Mutating a nanobody against a bacterial rhodanese domain-containing protein

The target is a bacterial rhodanese domain-containing protein: MTKWILILGLLFSSLAAHAGLNNISNQELQQLLDQGVPIIDVRRPEEWKQTGVVEGSHLMTFFDKKGNYDVRKWLQGLSEIADQDEPFILICRTGNRTEIIGRFLANKLKFGQVYNVEKGITHWISKGNPVVK

The starting nanobody (numbered sequentially, not by an antibody scheme): QVQLQESGGGLVQAGGSLRLSCAASRSDYAIFRANWYRQPPGMQRELVATIDLDEDTKYADSVKGRFTISRDRARNTVYLQMNSLKPEDTGVYYCNALFLTGDDLGRPNYWGQGTQVTVSS

This is the structural model for those sequences.
Amino acid sequence: MTKWILILGLLFSSLAAHAGLNNISNQELQQLLDQGVPIIDVRRPEEWKQTGVVEGSHLMTFFDKKGNYDVRKWLQGLSEIADQDEPFILICRTGNRTEIIGRFLANKLKFGQVYNVEKGITHWISKGNPVVK
Amino acid sequence: QVQLQESGGGLVQAGGSLRLSCAASRSDYAIFRANWYRQPPGMQRELVATIDLDEDTKYADSVKGRFTISRDRARNTVYLQMNSLKPEDTGVYYCNALFLTGDDLGRPNYWGQGTQVTVSS
């Protein structure tokens, strides 16, 4: 009994030992959402209007249409959502923007638990998962 | 530093097809936006097609329906498929890319050296 509990705890610690950006599937996204992990949609407002968003998403545009950004202002927004060691999820249309943003946060700024929805909200929707408008 | 290498140019008869490639020398520099420009003989360089990180595209009116810009993220390469070529498509074709580095979010902009496309009548 006790040995099995310790082994399970070590397995969870093993998963956390893969620091850096964590690319996640739709199933893993749902699991993290069920745990109350905050999700940040980094798309532009017109994209949110077009598709809807995952329920509970913090809507925080990173890149404007021309590719400009203000990382300091964006990080101020992030600080209201998660501390450096707390988990959070990034989502965009296809996972491409958030893969780059997530690597910066994890590797340069040393955020400990950064999750990227690998195929974005497009894949989430294509599998029949819910969004809200 | 990043280098852009164009290939696929050449001589083709009117109505023919060519596929241009533009390969980035570094895989860790994501292409945020890539453009194909062309410079017809004796004329100024003009924008032909654009593709961004999300694969949204724009085309010059003169090539819509005939040219297709695309990308391969794994190869960090941008393509221009040119169908139904006309003599007025003749020129030097240049690849231009705005990159986005993952480590510091730098945005270096680079140009290729160009590849000649000649469409004979």

All structures and binding effects here were computed, and none were measured.

For R33->Y/D56->N/T101->L, the first trial, the predicted change in binding was a decrease. Binder R33 had hydrogen bonded to the backbone of target K66, and D56 had formed a salt bridge with target R93, while T101 had no stable contact. The variant could not be placed reliably. Losing those charged groups may have hurt, but their effects could not be separated.

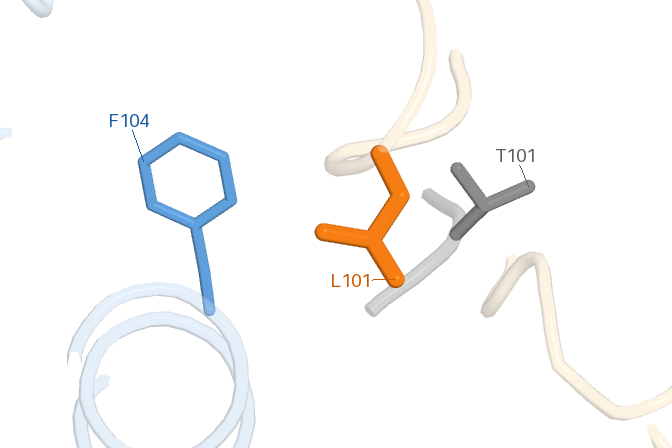
T101->L near target F104, with the old side chain gray, the new one orange and target residues blue. In every panel, a dashed line is a polar contact in that particular model; the description keeps to bonds found in a majority of the models.

Under L53->I/L100->I, the interface was predicted to become much stronger, and both mutations were kept. In CDR2, I53 still lay against target N96 and R97, though without leucine's contact with target I100 or its backbone hydrogen bond to N96. In CDR3, the new isoleucine touched target F63 and I100, as leucine had. Isoleucine branches nearer the backbone and may have fitted better, but the contacts did not explain the gain.

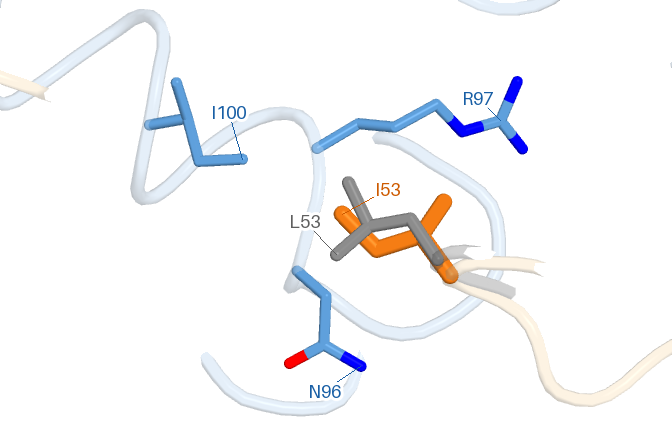
L53->I with target N96, R97 and I100.

Predicted affinity after I53->P/L98->F/L105->R was reduced. The binder took a different pose, with P53 against target Y69 and F104 instead of N96 and R97. L105 had nestled among target F62, Y69 and F104, an aromatic patch that probably suited leucine better than a charged side chain. Neither R105 nor F98 held a contact.

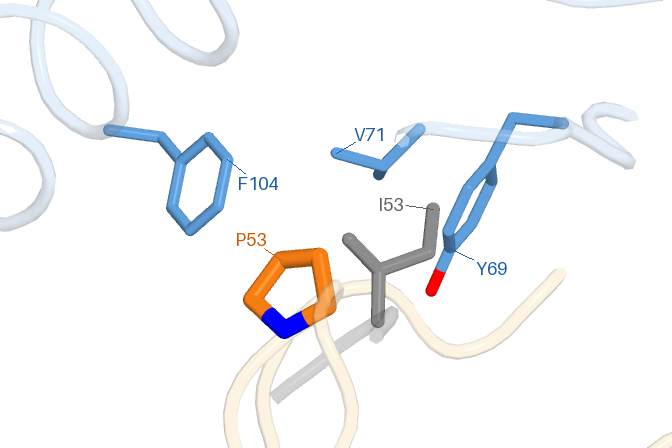
I53->P with target Y69, V71 and F104, the old binder overlaid on the new pose.

With D54->Y/R107->M, computed binding fell sharply, and no reliable pose emerged. D54 had made a salt bridge with target R97 and a hydrogen bond to T94. R107 had hydrogen bonded to target N68 and the G67 backbone. Tyrosine cannot supply the charge and methionine cannot donate those bonds, so either could have contributed.

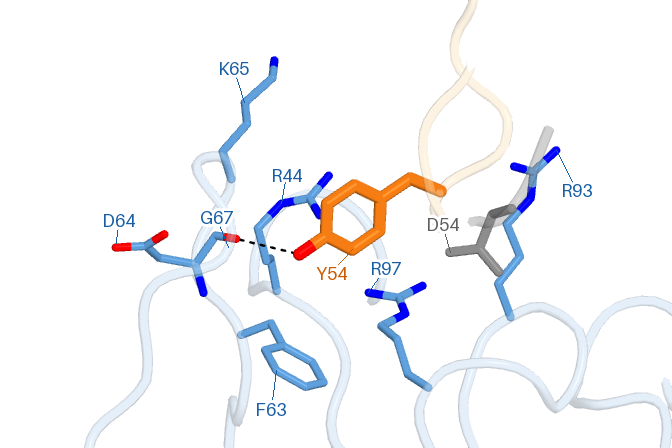
D54->Y with surrounding target residues, including R44, R93 and R97.

F32->Y/I53->R/D56->G was predicted to make the interface much weaker. The pose was uncertain. The mutations added a hydroxyl to the ring resting on target F63 and G67, put a positive charge where isoleucine had touched target R97, and removed D56's salt bridge partner for target R93. Each was a plausible liability.

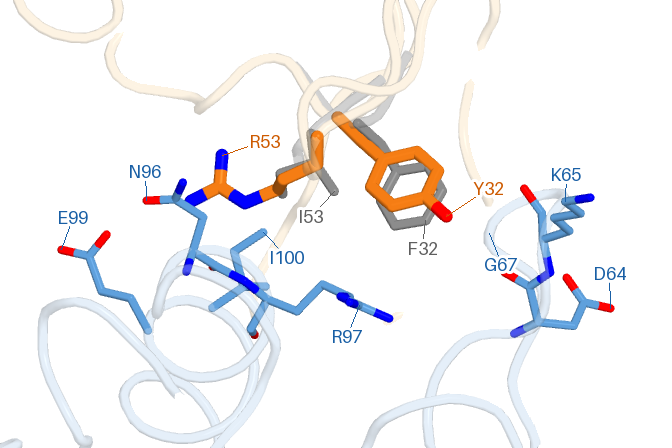
I53->R and F32->Y overlaid on the earlier pose, with target residues including G67, N96 and R97.

Modelled affinity after K58->N/G102->I/D104->T improved, making this the best design so far. G102 had only grazed target F104, whereas I102 reached target I100 and R103. That added nonpolar surface was the likeliest explanation, since N58 and T104 had no stable contacts, though no variant isolated it. Binder R107 lost its bond to the target G67 backbone.

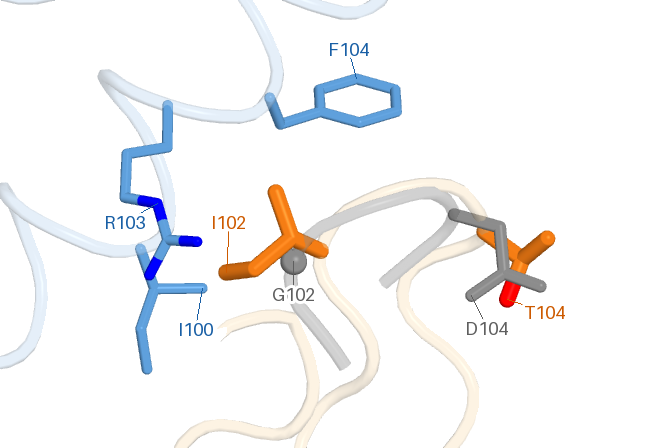
G102->I and D104->T with target I100, R103 and F104.

For D56->N/L105->Y/R107->G, the predicted change was a large decrease in binding, with no dependable pose. Asparagine lacked D56's charge for target R93, and glycine could not replace R107's hydrogen bonds to target N68 and the K66 backbone. Tyrosine may also have been too bulky for leucine's place among target F62, Y69, V71 and F104.

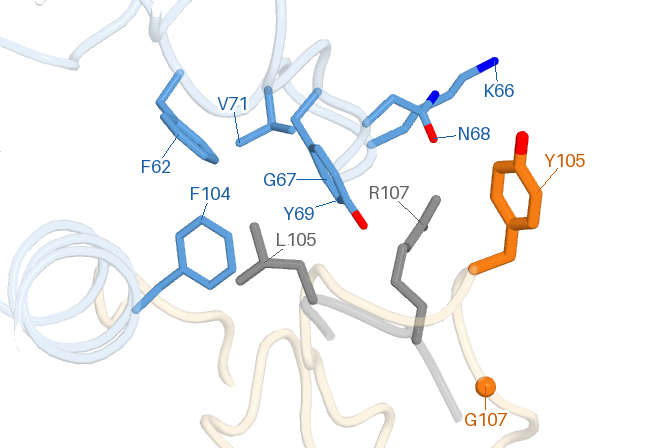
L105->Y and R107->G overlaid on the earlier pose, with target F62, K66 to Y69, V71 and F104.

Under E55->G/R107->K, the modelled interface became neither stronger nor weaker, so the pair was not adopted. Glycine gave up E55's hydrogen bond to target N96. Lysine lost arginine's contact with target Y69 but kept the bonds to N68 and the K66 backbone, suggesting that either long, positive donor could serve there.

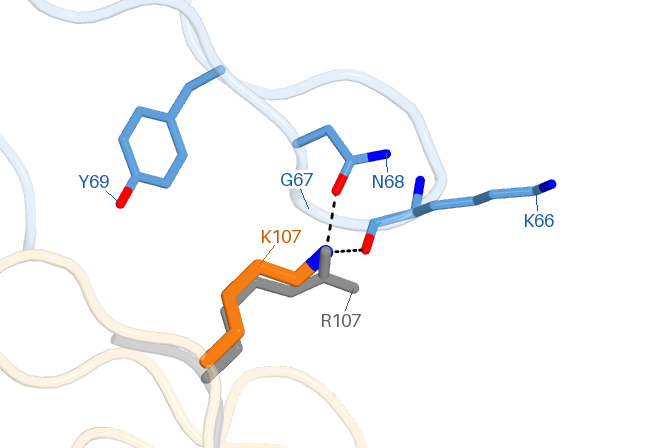
R107->K with target K66, G67, N68 and Y69.

Predicted affinity after E55->G/I102->V/D103->L was essentially unchanged, and the best design so far stayed. The bond to target N96 went again, and the shorter V102 touched target R103 but no longer I100. Meanwhile L103 reached target N107, and binder R107 regained its bond to the target G67 backbone. Gains and losses may have cancelled.

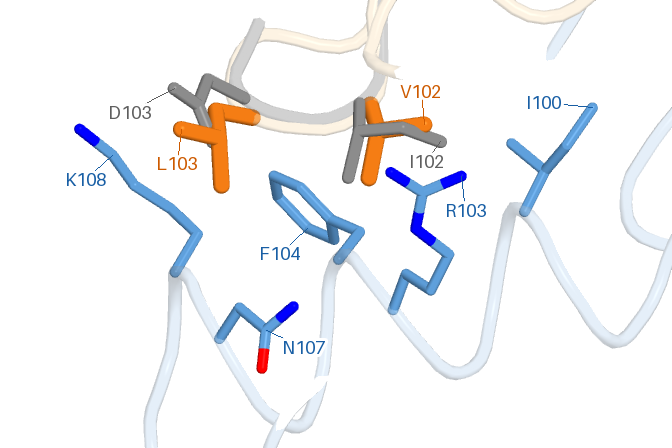
I102->V and D103->L with target I100, R103, F104, N107 and K108.

With F32->M/I102->D/R107->S, computed binding dropped steeply. The binder had no convincing placement. Methionine removed the ring that had lain on target F63, aspartate brought charge to a nonpolar contact with target I100, and serine was probably too short to reach target K66 and N68.

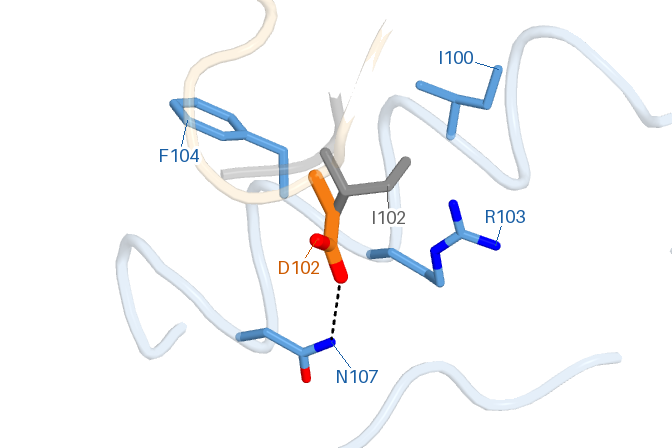
I102->D with target I100, R103, F104 and N107.

F32->Y/I100->L/T104->A gave a much weaker predicted interface. Y32 hydrogen bonded to the target G67 backbone but lost phenylalanine's contact with F63. Binder L100 touched target F63 and Y69 as well as I100, and position 104 stayed out of contact. The new contacts did not rescue it, which fitted a preference for F32, for isoleucine at binder position 100, or both.

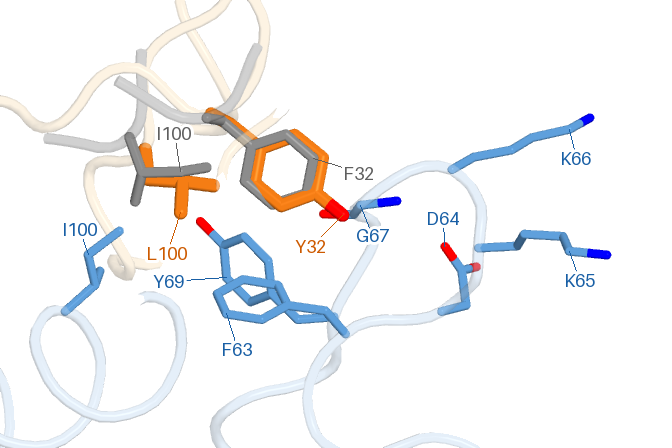
F32->Y and I100->L with target F63 to G67, Y69 and I100.

Computed affinity after E55->G/R107->K/N109->D was improved, and this became the best design so far. K107 kept the bonds to target K66 and N68, while the hydrogen bonds to target N96 from E55 and the I53 backbone disappeared. Since E55->G/R107->K alone had been neutral, N109->D made the difference in this background. D109 had no stable target contact, so the reason was unclear.

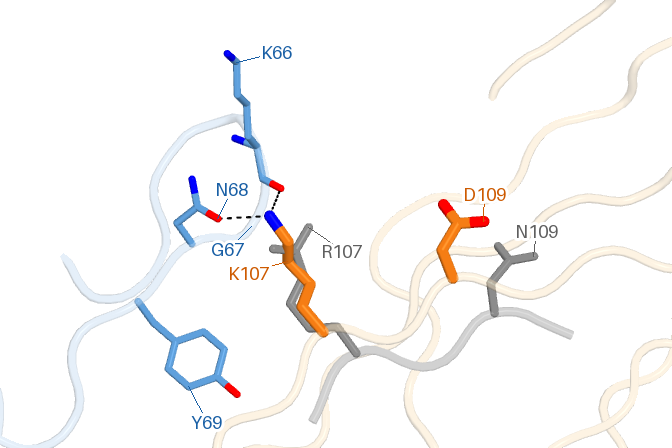
R107->K and N109->D with target K66 to Y69.

For R33->S/L98->V/G106->K, the prediction was a large loss of binding. R33 had been bonded to the target K65 backbone, and serine held no contact. The pose shifted, and target Y69 lost its hydrogen bonds to the backbone of binder residues 101 and 106. Glycine may have allowed a loop shape that lysine could not adopt.

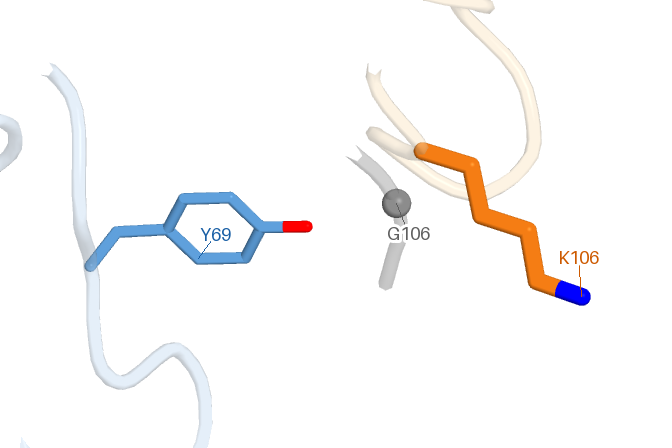
G106->K with target Y69.

Under F32->L/D52->W/G106->V, the interface was predicted to weaken greatly, and no pose was trustworthy. Leucine replaced the ring lying on target F63, K66 and G67. Tryptophan added bulk where D52 had just brushed target R93, and branched valine may have strained the backbone that bonded to target Y69.

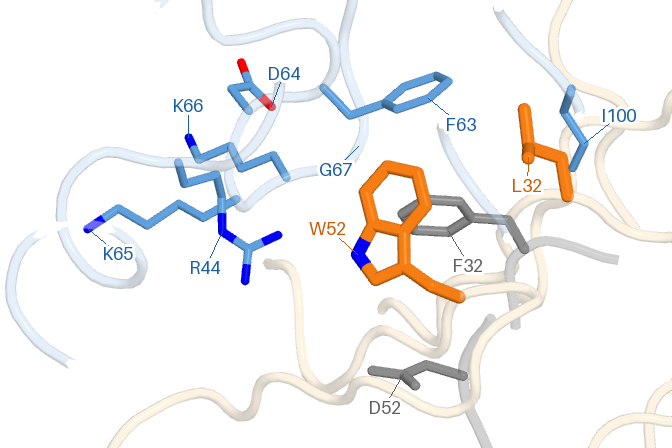
F32->L and D52->W with target R44, F63 to G67 and I100.

Modelled affinity after L98->V/F99->L/P108->R was about the same, and the mutations were not kept. Of these positions, only L98 had touched the target, lightly at K66. The pose shifted, with binder D54 losing its hold on target T94 but gaining a salt bridge to R44. The neutral result suggested that L98->V was not the main problem in its earlier trial.

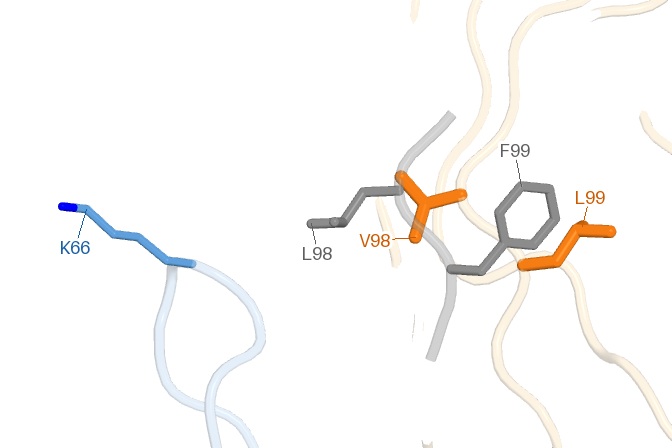
L98->V and F99->L with target K66.

With D54->L/I102->M/K107->A, predicted binding decreased greatly. D54 had bridged target R93 and R97, K107 had bonded to target K66 and N68, and I102 by now sat among target F62, Y69, I100, I101 and F104. None of the replacements held a contact in the shifted pose, and binder D56 also lost target R93. With several anchors changed together, none could be singled out.

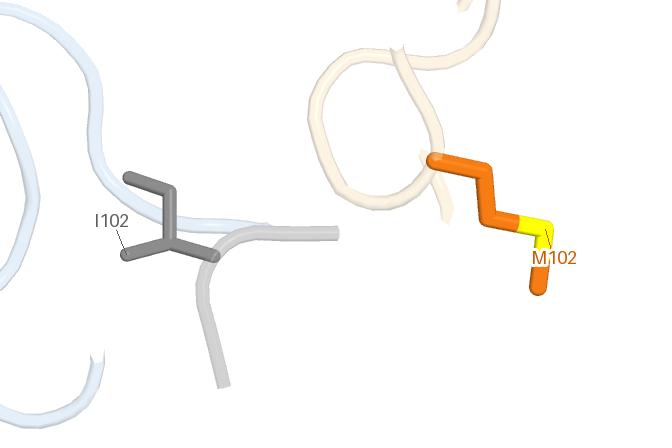
I102->M with the old binder overlaid on the new pose and no target residue near enough to draw.

D28->G/R33->H/D52->N left the modelled interface weaker. The aspartates had only skimmed target R103 and R93, while R33 had bonded to the target K65 backbone. None of the new residues kept a contact, and binder I100 and T101 lost target Y69. Histidine's shorter reach, or less negative charge near the target's arginines, may have been responsible.

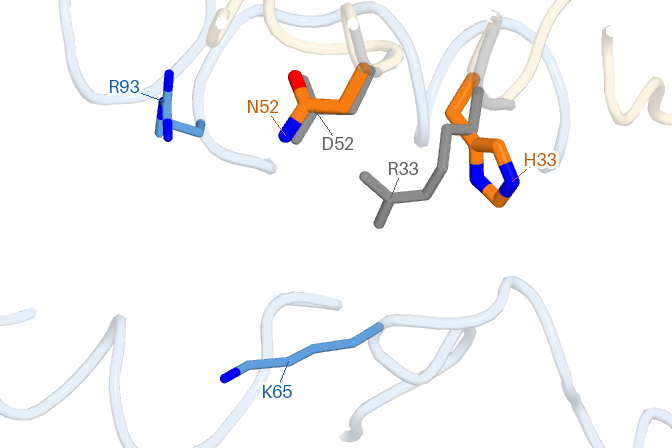
R33->H and D52->N with target K65 and R93.

The best design overall carried L53->I/E55->G/K58->N/L100->I/G102->I/D104->T/R107->K/N109->D. It had a confidently modelled interface and was predicted to bind far better than the start.

Its sequence: QVQLQESGGGLVQAGGSLRLSCAASRSDYAIFRANWYRQPPGMQRELVATIDIDGDTNYADSVKGRFTISRDRARNTVYLQMNSLKPEDTGVYYCNALFITIDTLGKPDYWGQGTQVTVSS

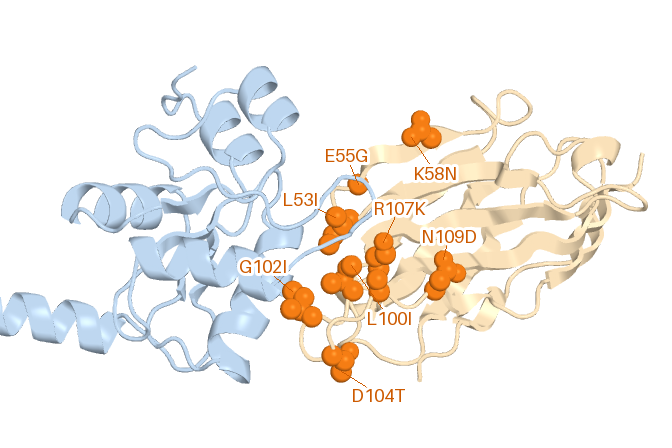
The whole final complex, with the target pale blue, the binder pale orange and side chains that differ from the start as orange spheres.

The predictions favored nonpolar side chains over the target's F62, F63, Y69, V71, I100 and F104, supplied by binder F32, I100, I102 and L105. Isoleucine was also favored at binder position 53, against target N96 and R97. Beside it, target R93 and R97 called for acidic partners, binder D54 and D56. The target's K65 to Y69 loop suited long, positive hydrogen bond donors, arginine at binder position 33 and arginine or lysine at 107, along with backbone bonds from T101 and G106. Framework R73 bonded to target N96, and binder D103 paired with target K108. Aspartate at binder position 109 helped without a direct contact.

The predictions argued against removing the charges at binder positions 33, 54, 56 and 107, replacing F32 or G106, or putting charge at 102 or 105. Those mutations always came in combination, so the evidence against each one was indirect.